# Shaping a minibinder against a Cellvibrio META domain

A methionine on one strand of the target, flanked by arginines on neighbouring strands, marked the middle of this binding site. The target was a META domain-containing protein from an unclassified Cellvibrio, and the binder had 75 residues. Every structure and binding outcome here was predicted from a modelled interface, not measured.

Target sequence: MKYKLAILVLSAATGFGCSPKEPTATDTAATTSVAASVAASATLTSTESTSSAASENASVSLMNTYWKLVGLNGKDVVVIDQQREPHIVFGEDNRVSGSDGCNRFMGGYQLTDTAVTFSQMAGTRMACMEGGEQAQAFTDGLSQVSHYQLQGEYLDLKDNTDKVFARFIAVALP

Starting binder: PFFLELGLPKDAVAFLENHHGIDLGIETEGESDREIAIALLKQARKLVKKVKNREEREFIQDLIRFYEQFLKENP

Computed backbone of the complex, before any changes:
């Protein structure tokens, strides 16, 4: 777009209209929610201390959250020293981005309720010394994803049989 | 294919234009891969300064490094 026609979705780069709201609101909310859970020293009672956790379980937003990959095809993800951390971020305008641990990628996604599909993914193929099989399994496997589930600070991407393909944890970034 | 591997410079031009909805003004028809890579790097270095999203900036930086290396290997 050069803002092409209305830039944004279509041409409005009204930057205008894309207020910078998004970065602030989302990050702040997610961070705050995560922190609150610890204070609930719960023994007392089912009541107050522990129950304030209820709002916490529902508060992490899919959008604009740094989702660190922690599980892939039922196995723990290996993060290799001196390499990128595998992760995904769902951005504005149906754009998704991240890293598979070796290379960065970008692409598109469509989201309806709990359904999600990825499309038009692209990235370079610079070779890694380690973790190339895990990296390829992550990015290639996104093609099988059909829906997602959020629970607390965790995101699961699932295939059409409800099997968890990938699991992520929300990470607060400075 | 579901995942497009960005190798030739024209593929990266097309991807950036489509993904960001912009026109980079790079002539690709009739130009060599080297000429396209030079033009791409010039525009990518400008684009990276304008893009606010951190993840998108880092992707463009990776493309810059990749095509800088491409030029070294294809003099």
């Amino acid at each position: 777009m050069k803002y092409k026609l209305a830039i944004l979705v279509l041409s409005a780069a009204t930057g205008f209209g894309c207020s910078p709201k998004e970065p602030t609101a989302t990050d702040t909310a997610a961070t705050t929610s995560v922190a609150a859970s610890v204070a609930a020293s719960a023994t007392l009672t089912s009541t107050e201390s522990t129950s304030s956790a209820a709002s916490e379980n529902a508060s992490v937003s899919l959008m604009n959250t740094y989702w660190k990959l922690v599980g892939l095809n039922g196995k723990d993800v290996v993060v290799i020293d001196q390499q990128r951390e595998p992760h995904i971020v769902f951005g504005e305008d149906n754009r998704v981005s991240g890293s598979d641990g070796c290379n960065r990628f970008m692409g598109g996604y469509q989201l309806t309720d709990t359904a999600v599909t990825f499309s038009q993914m692209a990235g370079t193929r610079m070779a890694c010394m380690e973790g190339g099989e895990q990296a390829q399994a992550f990015t290639d496997g996104l093609s099988q994803v059909s829906h997602y589930q959020l629970q607390g600070e965790y995101l699961d991407l699932k295939d059409n049989t409800d099997k968890v393909f990938a699991r992520f944890i929300a990470v607060a970034l400075p | 294919p579901f995942f497009l591997e960005l190798g030739l410079p024209k593929d990266a031009v097309a991807f950036l234009e489509n993904h960001h909805g912009i026109d980079l003004g790079i002539e690709t028809e009739g130009e060599s891969d080297r000429e396209i890579a030079i033009a791409l790097l010039k525009q990518a270095r400008k684009l990276v300064k304008k893009v606010k999203n951190r993840e998108e900036r880092e992707f463009i930086q990776d493309l810059i490094r990749f095509y800088e290396q491409f030029l070294k290997e294809n003099p």

That methionine, the target's Met106, lay against the binder's first and third helices, with Arg95 and Arg104 on either side. The binder's opening residues paired, backbone to backbone, with the target strand running from Met121 to Gly123.

## 1. His20 to Tyr and Ile22 to Phe

Changing the binder's His20 to Tyr and Ile22 to Phe raised predicted affinity. His20, in the first helix, had only grazed the target's Met106, whereas Tyr20 rested against both Met106 and Arg95. An aromatic ring suits methionine and arginine neighbours, and loop position 22 made no lasting contact, so Tyr20 was the likelier contributor. Both changes were carried forward.

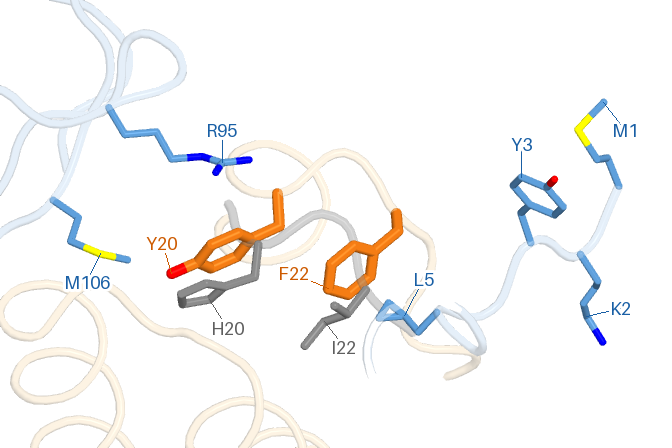
His20 to Tyr and Ile22 to Phe, with the target's Arg95 and Met106; old side chains are gray, new ones orange and target residues blue. Each close-up shows one of several predicted models, with close polar atoms joined by dashes; the description keeps to bonds found in a majority of the models.

## 2. Glu58 to Ser and Phe66 to Leu

The model suggested that Glu58 to Ser with Phe66 to Leu, both in the third helix, left recognition about the same. Ser58 still touched the target's Arg104, while Leu66 lost the ring's contacts with Thr124 and Met126. Those contacts apparently mattered little, but neither change was kept.

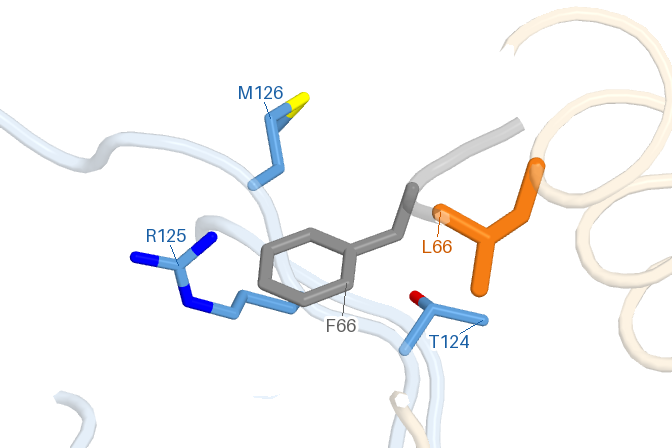
Phe66 to Leu beside the target's Thr124, Arg125 and Met126.

## 3. Phe2 to Tyr and Glu56 to Asn

With Phe2 to Tyr and Glu56 to Asn, computed affinity fell far below the best design so far. Phe2 had nestled among the target's Phe118, Met121, Leu142 and Ser143. Tyr2 lost Phe118, perhaps because its hydroxyl suited this greasy patch poorly. Asn56, in the third helix, largely withdrew from Met106, and the binder shifted. Either change could have been responsible, and both were dropped.

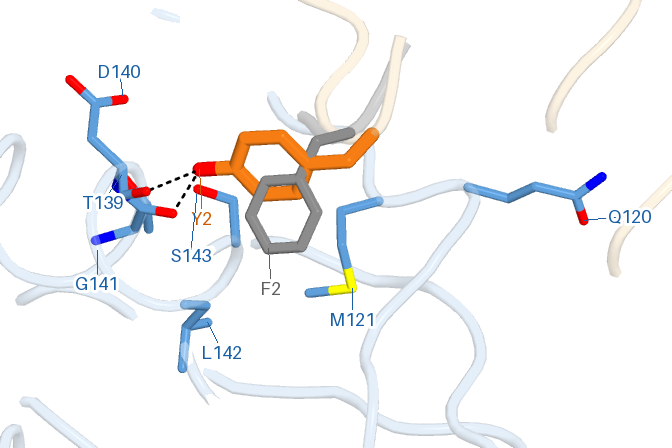
Phe2 to Tyr near the target's Met121, Leu142 and Ser143.

## 4. Leu6 to His and Tyr20 to Met

The Leu6 to His and Tyr20 to Met design was expected to be much less able to bind. Leu6, just past the binder's strand, had covered the target's Ala122 and Gly123 and hydrogen-bonded to the Gly123 backbone; the more polar His6 did neither. Met20 retained Met106 and made a backbone hydrogen bond with Arg95. The binder moved and Phe2 lost much of its hold, suggesting a loosened strand pairing. The pair was discarded.

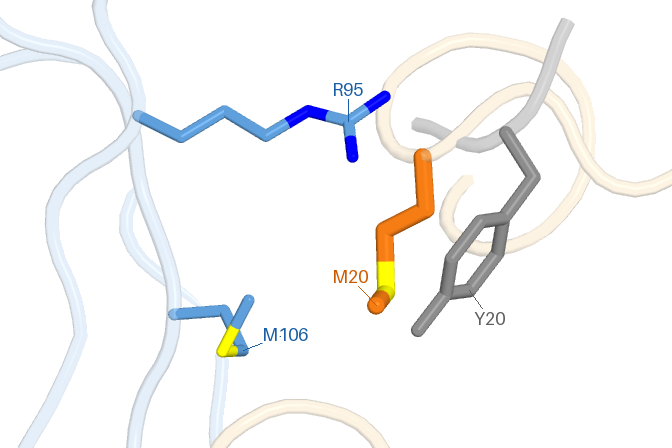
Tyr20 to Met by the target's Arg95 and Met106, with the old binder laid onto the new pose.

## 5. Phe3 to Met and Asp23 to Glu

Set against the best design so far, Phe3 to Met with Asp23 to Glu gave similar predicted binding. On the binder's strand, Met3 kept the target's Phe105, Met121, Ala122 and Thr139, though not Gly123. A flexible hydrophobic chain could apparently replace the ring. Loop position 23 stayed clear of the target, and neither change was retained.

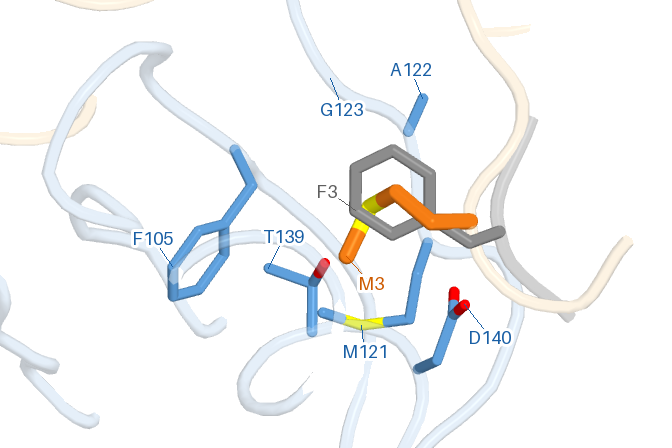
Phe3 to Met among the target's Phe105, Met121, Ala122 and Thr139.

## 6. Phe22 to Asp and Asp23 to Gln

Changing Phe22 to Asp and Asp23 to Gln left predicted affinity essentially unchanged. Neither loop position held the target before or after. Losing the ring at no evident cost supported Tyr20 as the source of the first design's gain. Phe22 and Asp23 stayed.

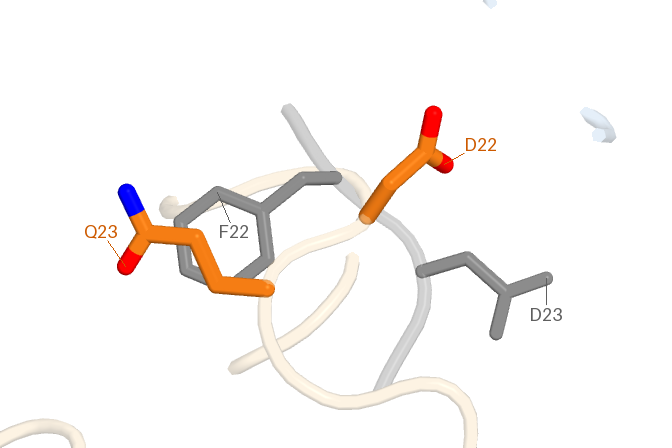
Phe22 to Asp and Asp23 to Gln, with the old binder laid onto the new pose and no target residue close enough to draw.

## 7. Asn18 to Thr and Asp23 to Tyr

According to the model, Asn18 to Thr with Asp23 to Tyr made little difference to recognition. Asn18, in the first helix, had hydrogen-bonded to the target's Gln120, which the shorter Thr18 only brushed. That bond seemed dispensable, and Tyr23 found no partner. Both changes were set aside.

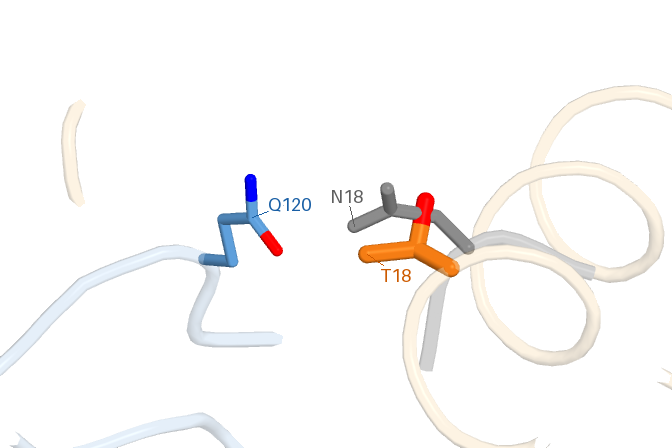
Asn18 to Thr beside the target's Gln120.

## 8. Leu4 to Phe and His19 to Glu

In silico, Leu4 to Phe with His19 to Glu lowered affinity relative to the best design so far. Phe4 preserved the backbone hydrogen bonds to the target's Met121 and Gly123. His19, in the first helix, had lain across Arg95, Met106 and Gly107, but Glu19 merely skimmed Arg95 and Gln120, and the binder shifted. A carboxylate was plausibly a poor cover for Met106. Neither change survived.

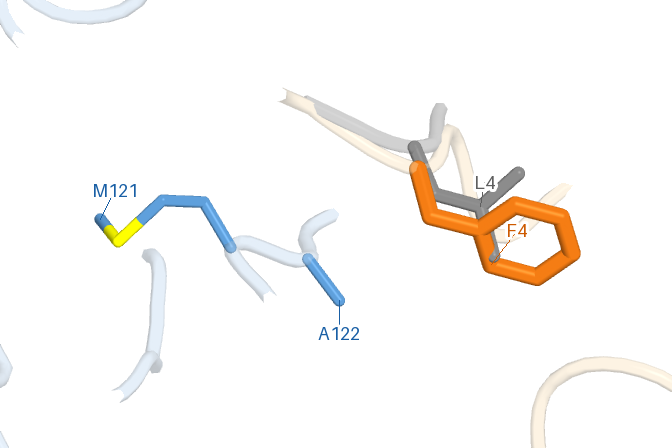
Leu4 to Phe alongside the target's Met121 and Ala122.

## 9. Leu4 to Val and Glu58 to Asp

The Leu4 to Val and Glu58 to Asp design was predicted to bind about as well as the best design so far. Val4 kept the same strand pairing, as expected of a position working through its backbone. Asp58 added a salt bridge to its contact with the target's Arg104, without evident benefit. Neither was adopted.

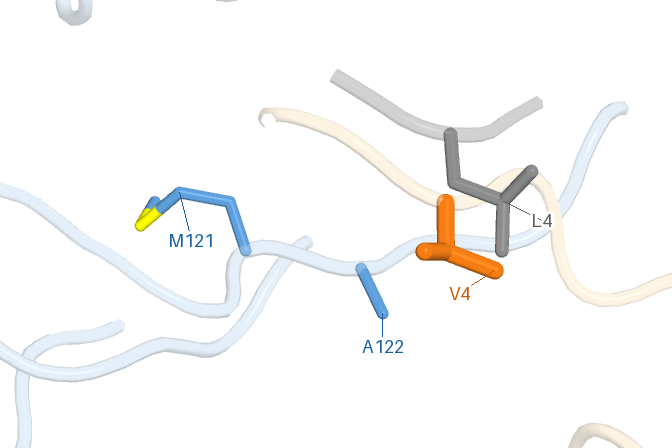
Leu4 to Val alongside the target's Met121 and Ala122.

## 10. Phe15 to His and His19 to Met

Compared with the best design so far, Phe15 to His with His19 to Met showed superior modelled binding. In the first helix, His15 still touched the target's Ala122 but traded packing against Met106 for a hydrogen bond to its backbone. Met19 preserved the contacts of His19 and also reached Gln120. A polar ring and a long, uncharged chain seemed to suit this surface, though their contributions could not be separated. Both were carried forward.

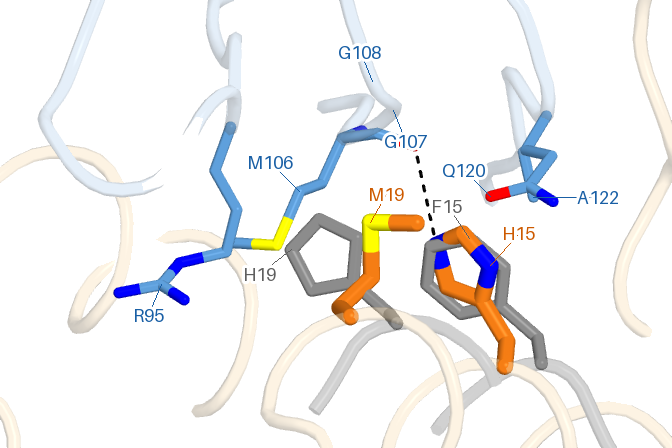
Phe15 to His and His19 to Met near the target's Arg95, Met106, Gln120 and Ala122.

## 11. Phe3 to Tyr and Asp62 to Glu

Changing Phe3 to Tyr and Asp62 to Glu kept predicted affinity about level. Tyr3 retained most of its packing and hydrogen-bonded to the target's Gly123 backbone. Glu62, in the third helix, preserved the salt bridge with Arg84, reached Met126, and added hydrogen bonds to Thr124 and the Arg104 backbone. The new bonds may only have replaced bonds to water. Neither change was kept.

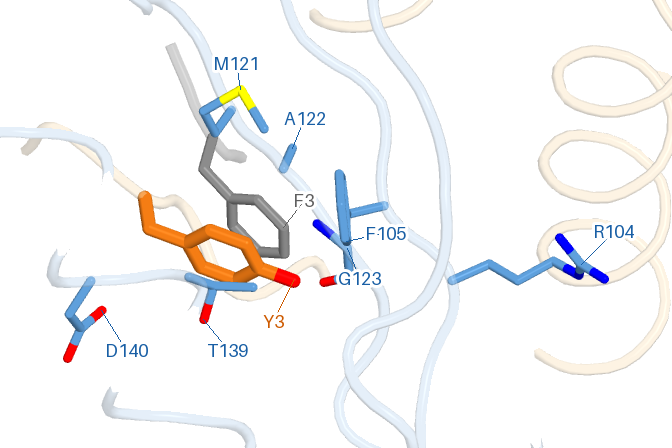
Phe3 to Tyr among the target's Phe105, Met121, Gly123 and Thr139.

## 12. Glu27 to Arg and Phe66 to Tyr

The model indicated that Glu27 to Arg with Phe66 to Tyr scarcely affected recognition. Loop position 27 remained out of contact, and Tyr66 lay against the target's Thr124 and Met126 just as Phe66 had. The best design so far stood.

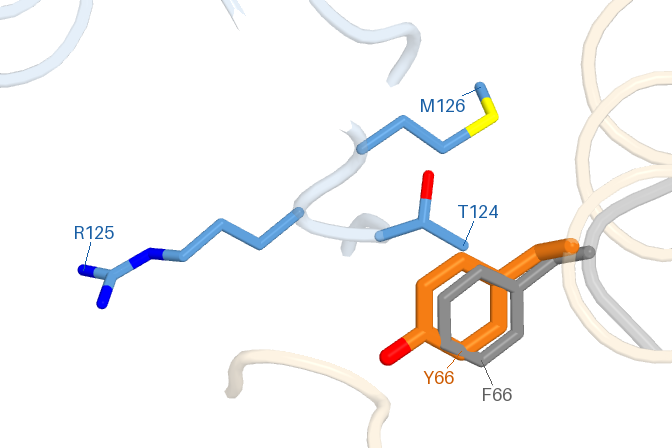
Phe66 to Tyr beside the target's Thr124, Arg125 and Met126.

## 13. Glu29 to Tyr and Glu56 to Arg

With Glu29 to Tyr and Glu56 to Arg, computed affinity declined sharply. Loop position 29 made no stable contact either way. Arg56 still touched the target's Met106, but the salt bridge Glu56 had made with Arg95 was gone, as were the hydrogen bonds from His15 and Asn18. Together with the Asn56 design, this suggested a need for an acid beside Arg95. Both changes were dropped.

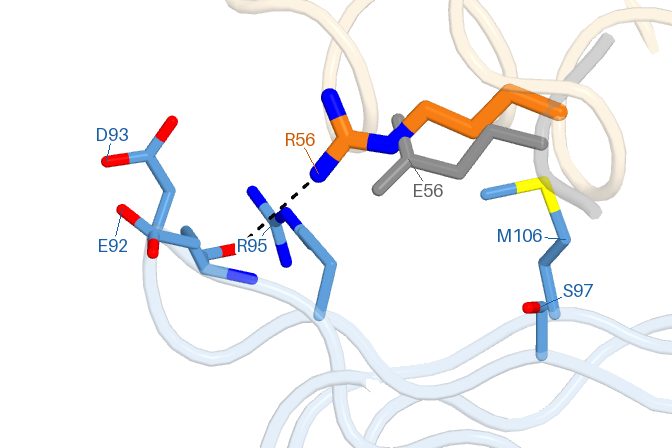
Glu56 to Arg near the target's Arg95 and Met106.

## 14. Glu29 to Asn and Asp62 to Arg

The Glu29 to Asn and Asp62 to Arg design was expected to bind far less well. The model could not place it reliably, so its contacts were unknown. Asp62 had sat between the target's Arg84 and Arg104, where Glu was tolerated and another arginine would probably be repelled. However, both designs that replaced Glu29 fared poorly, so an indirect role for it remained possible. Neither change was retained.

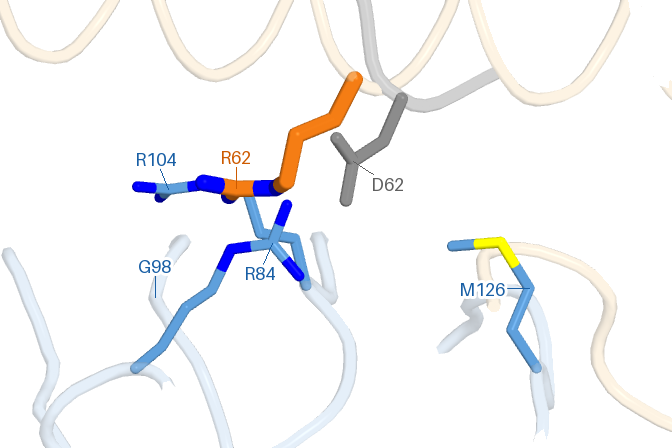
Asp62 to Arg near the target's Arg84 and Arg104, with the variant laid onto the earlier design's pose.

## 15. Glu5 to Arg and Phe66 to Gln

Against the best design so far, Glu5 to Arg with Phe66 to Gln gave stronger predicted binding. On the binder's strand, Glu5 had leaned on the target's Arg125. Arg5 kept that contact, formed a salt bridge with Asp100, and hydrogen-bonded to Thr139 and the Thr124 backbone. Gln66 still met Thr124 and Met126 and added a hydrogen bond to the Arg125 backbone. Both seemed to supply polar partners for this loop region, though neither was tested alone. Both were kept.

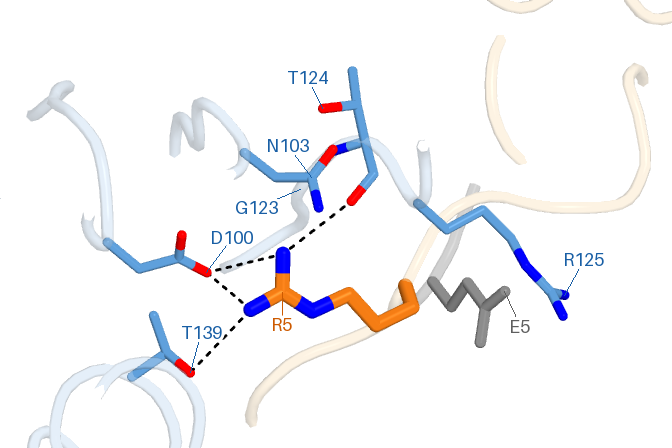
Glu5 to Arg among the target's Asp100, Thr124, Arg125 and Thr139.

## What the target wants from a binder

Design 15 was the best overall, with a confidently modelled interface and far better predicted binding than the start. It carried Arg5, His15, Met19, Tyr20, Phe22 and Gln66.

Final binder: PFFLRLGLPKDAVAHLENMYGFDLGIETEGESDREIAIALLKQARKLVKKVKNREEREFIQDLIRQYEQFLKENP

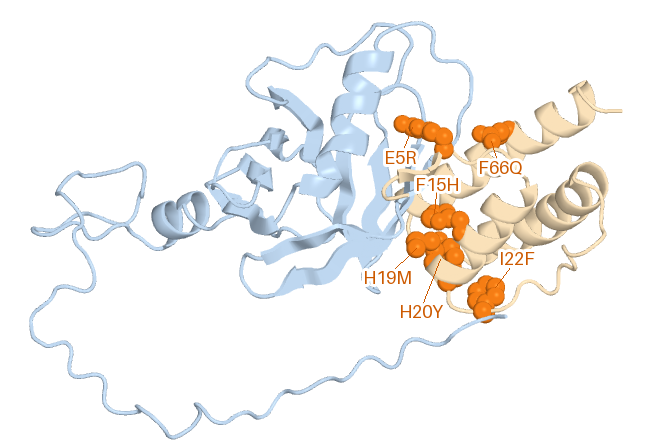
The final complex, with the target pale blue, the binder pale orange and the side chains that differ from the start as orange spheres.

The predictions favored a binder strand paired with the target's Met121 to Gly123, supported by Phe2, Leu6 and a large, mostly nonpolar side chain at position 3. Around the target's Met106, they favored His15, Met19 and Tyr20, with Phe59 present throughout. The target's arginines were best met by acids: Glu56 for Arg95, Asp or Glu at 62 for Arg84, and the untested Glu55 for Arg104. Arg5 and Gln66 together suited Asp100 and the backbone of Thr124 and Arg125. Binder positions 18, 22, 23, 27 and 58 tolerated substitution, as did Val at 4.

The predictions argued against Arg at 56 or 62, Asn at 56, more polar residues at 2 and 6, and Glu at 19, although each was tried only alongside another change.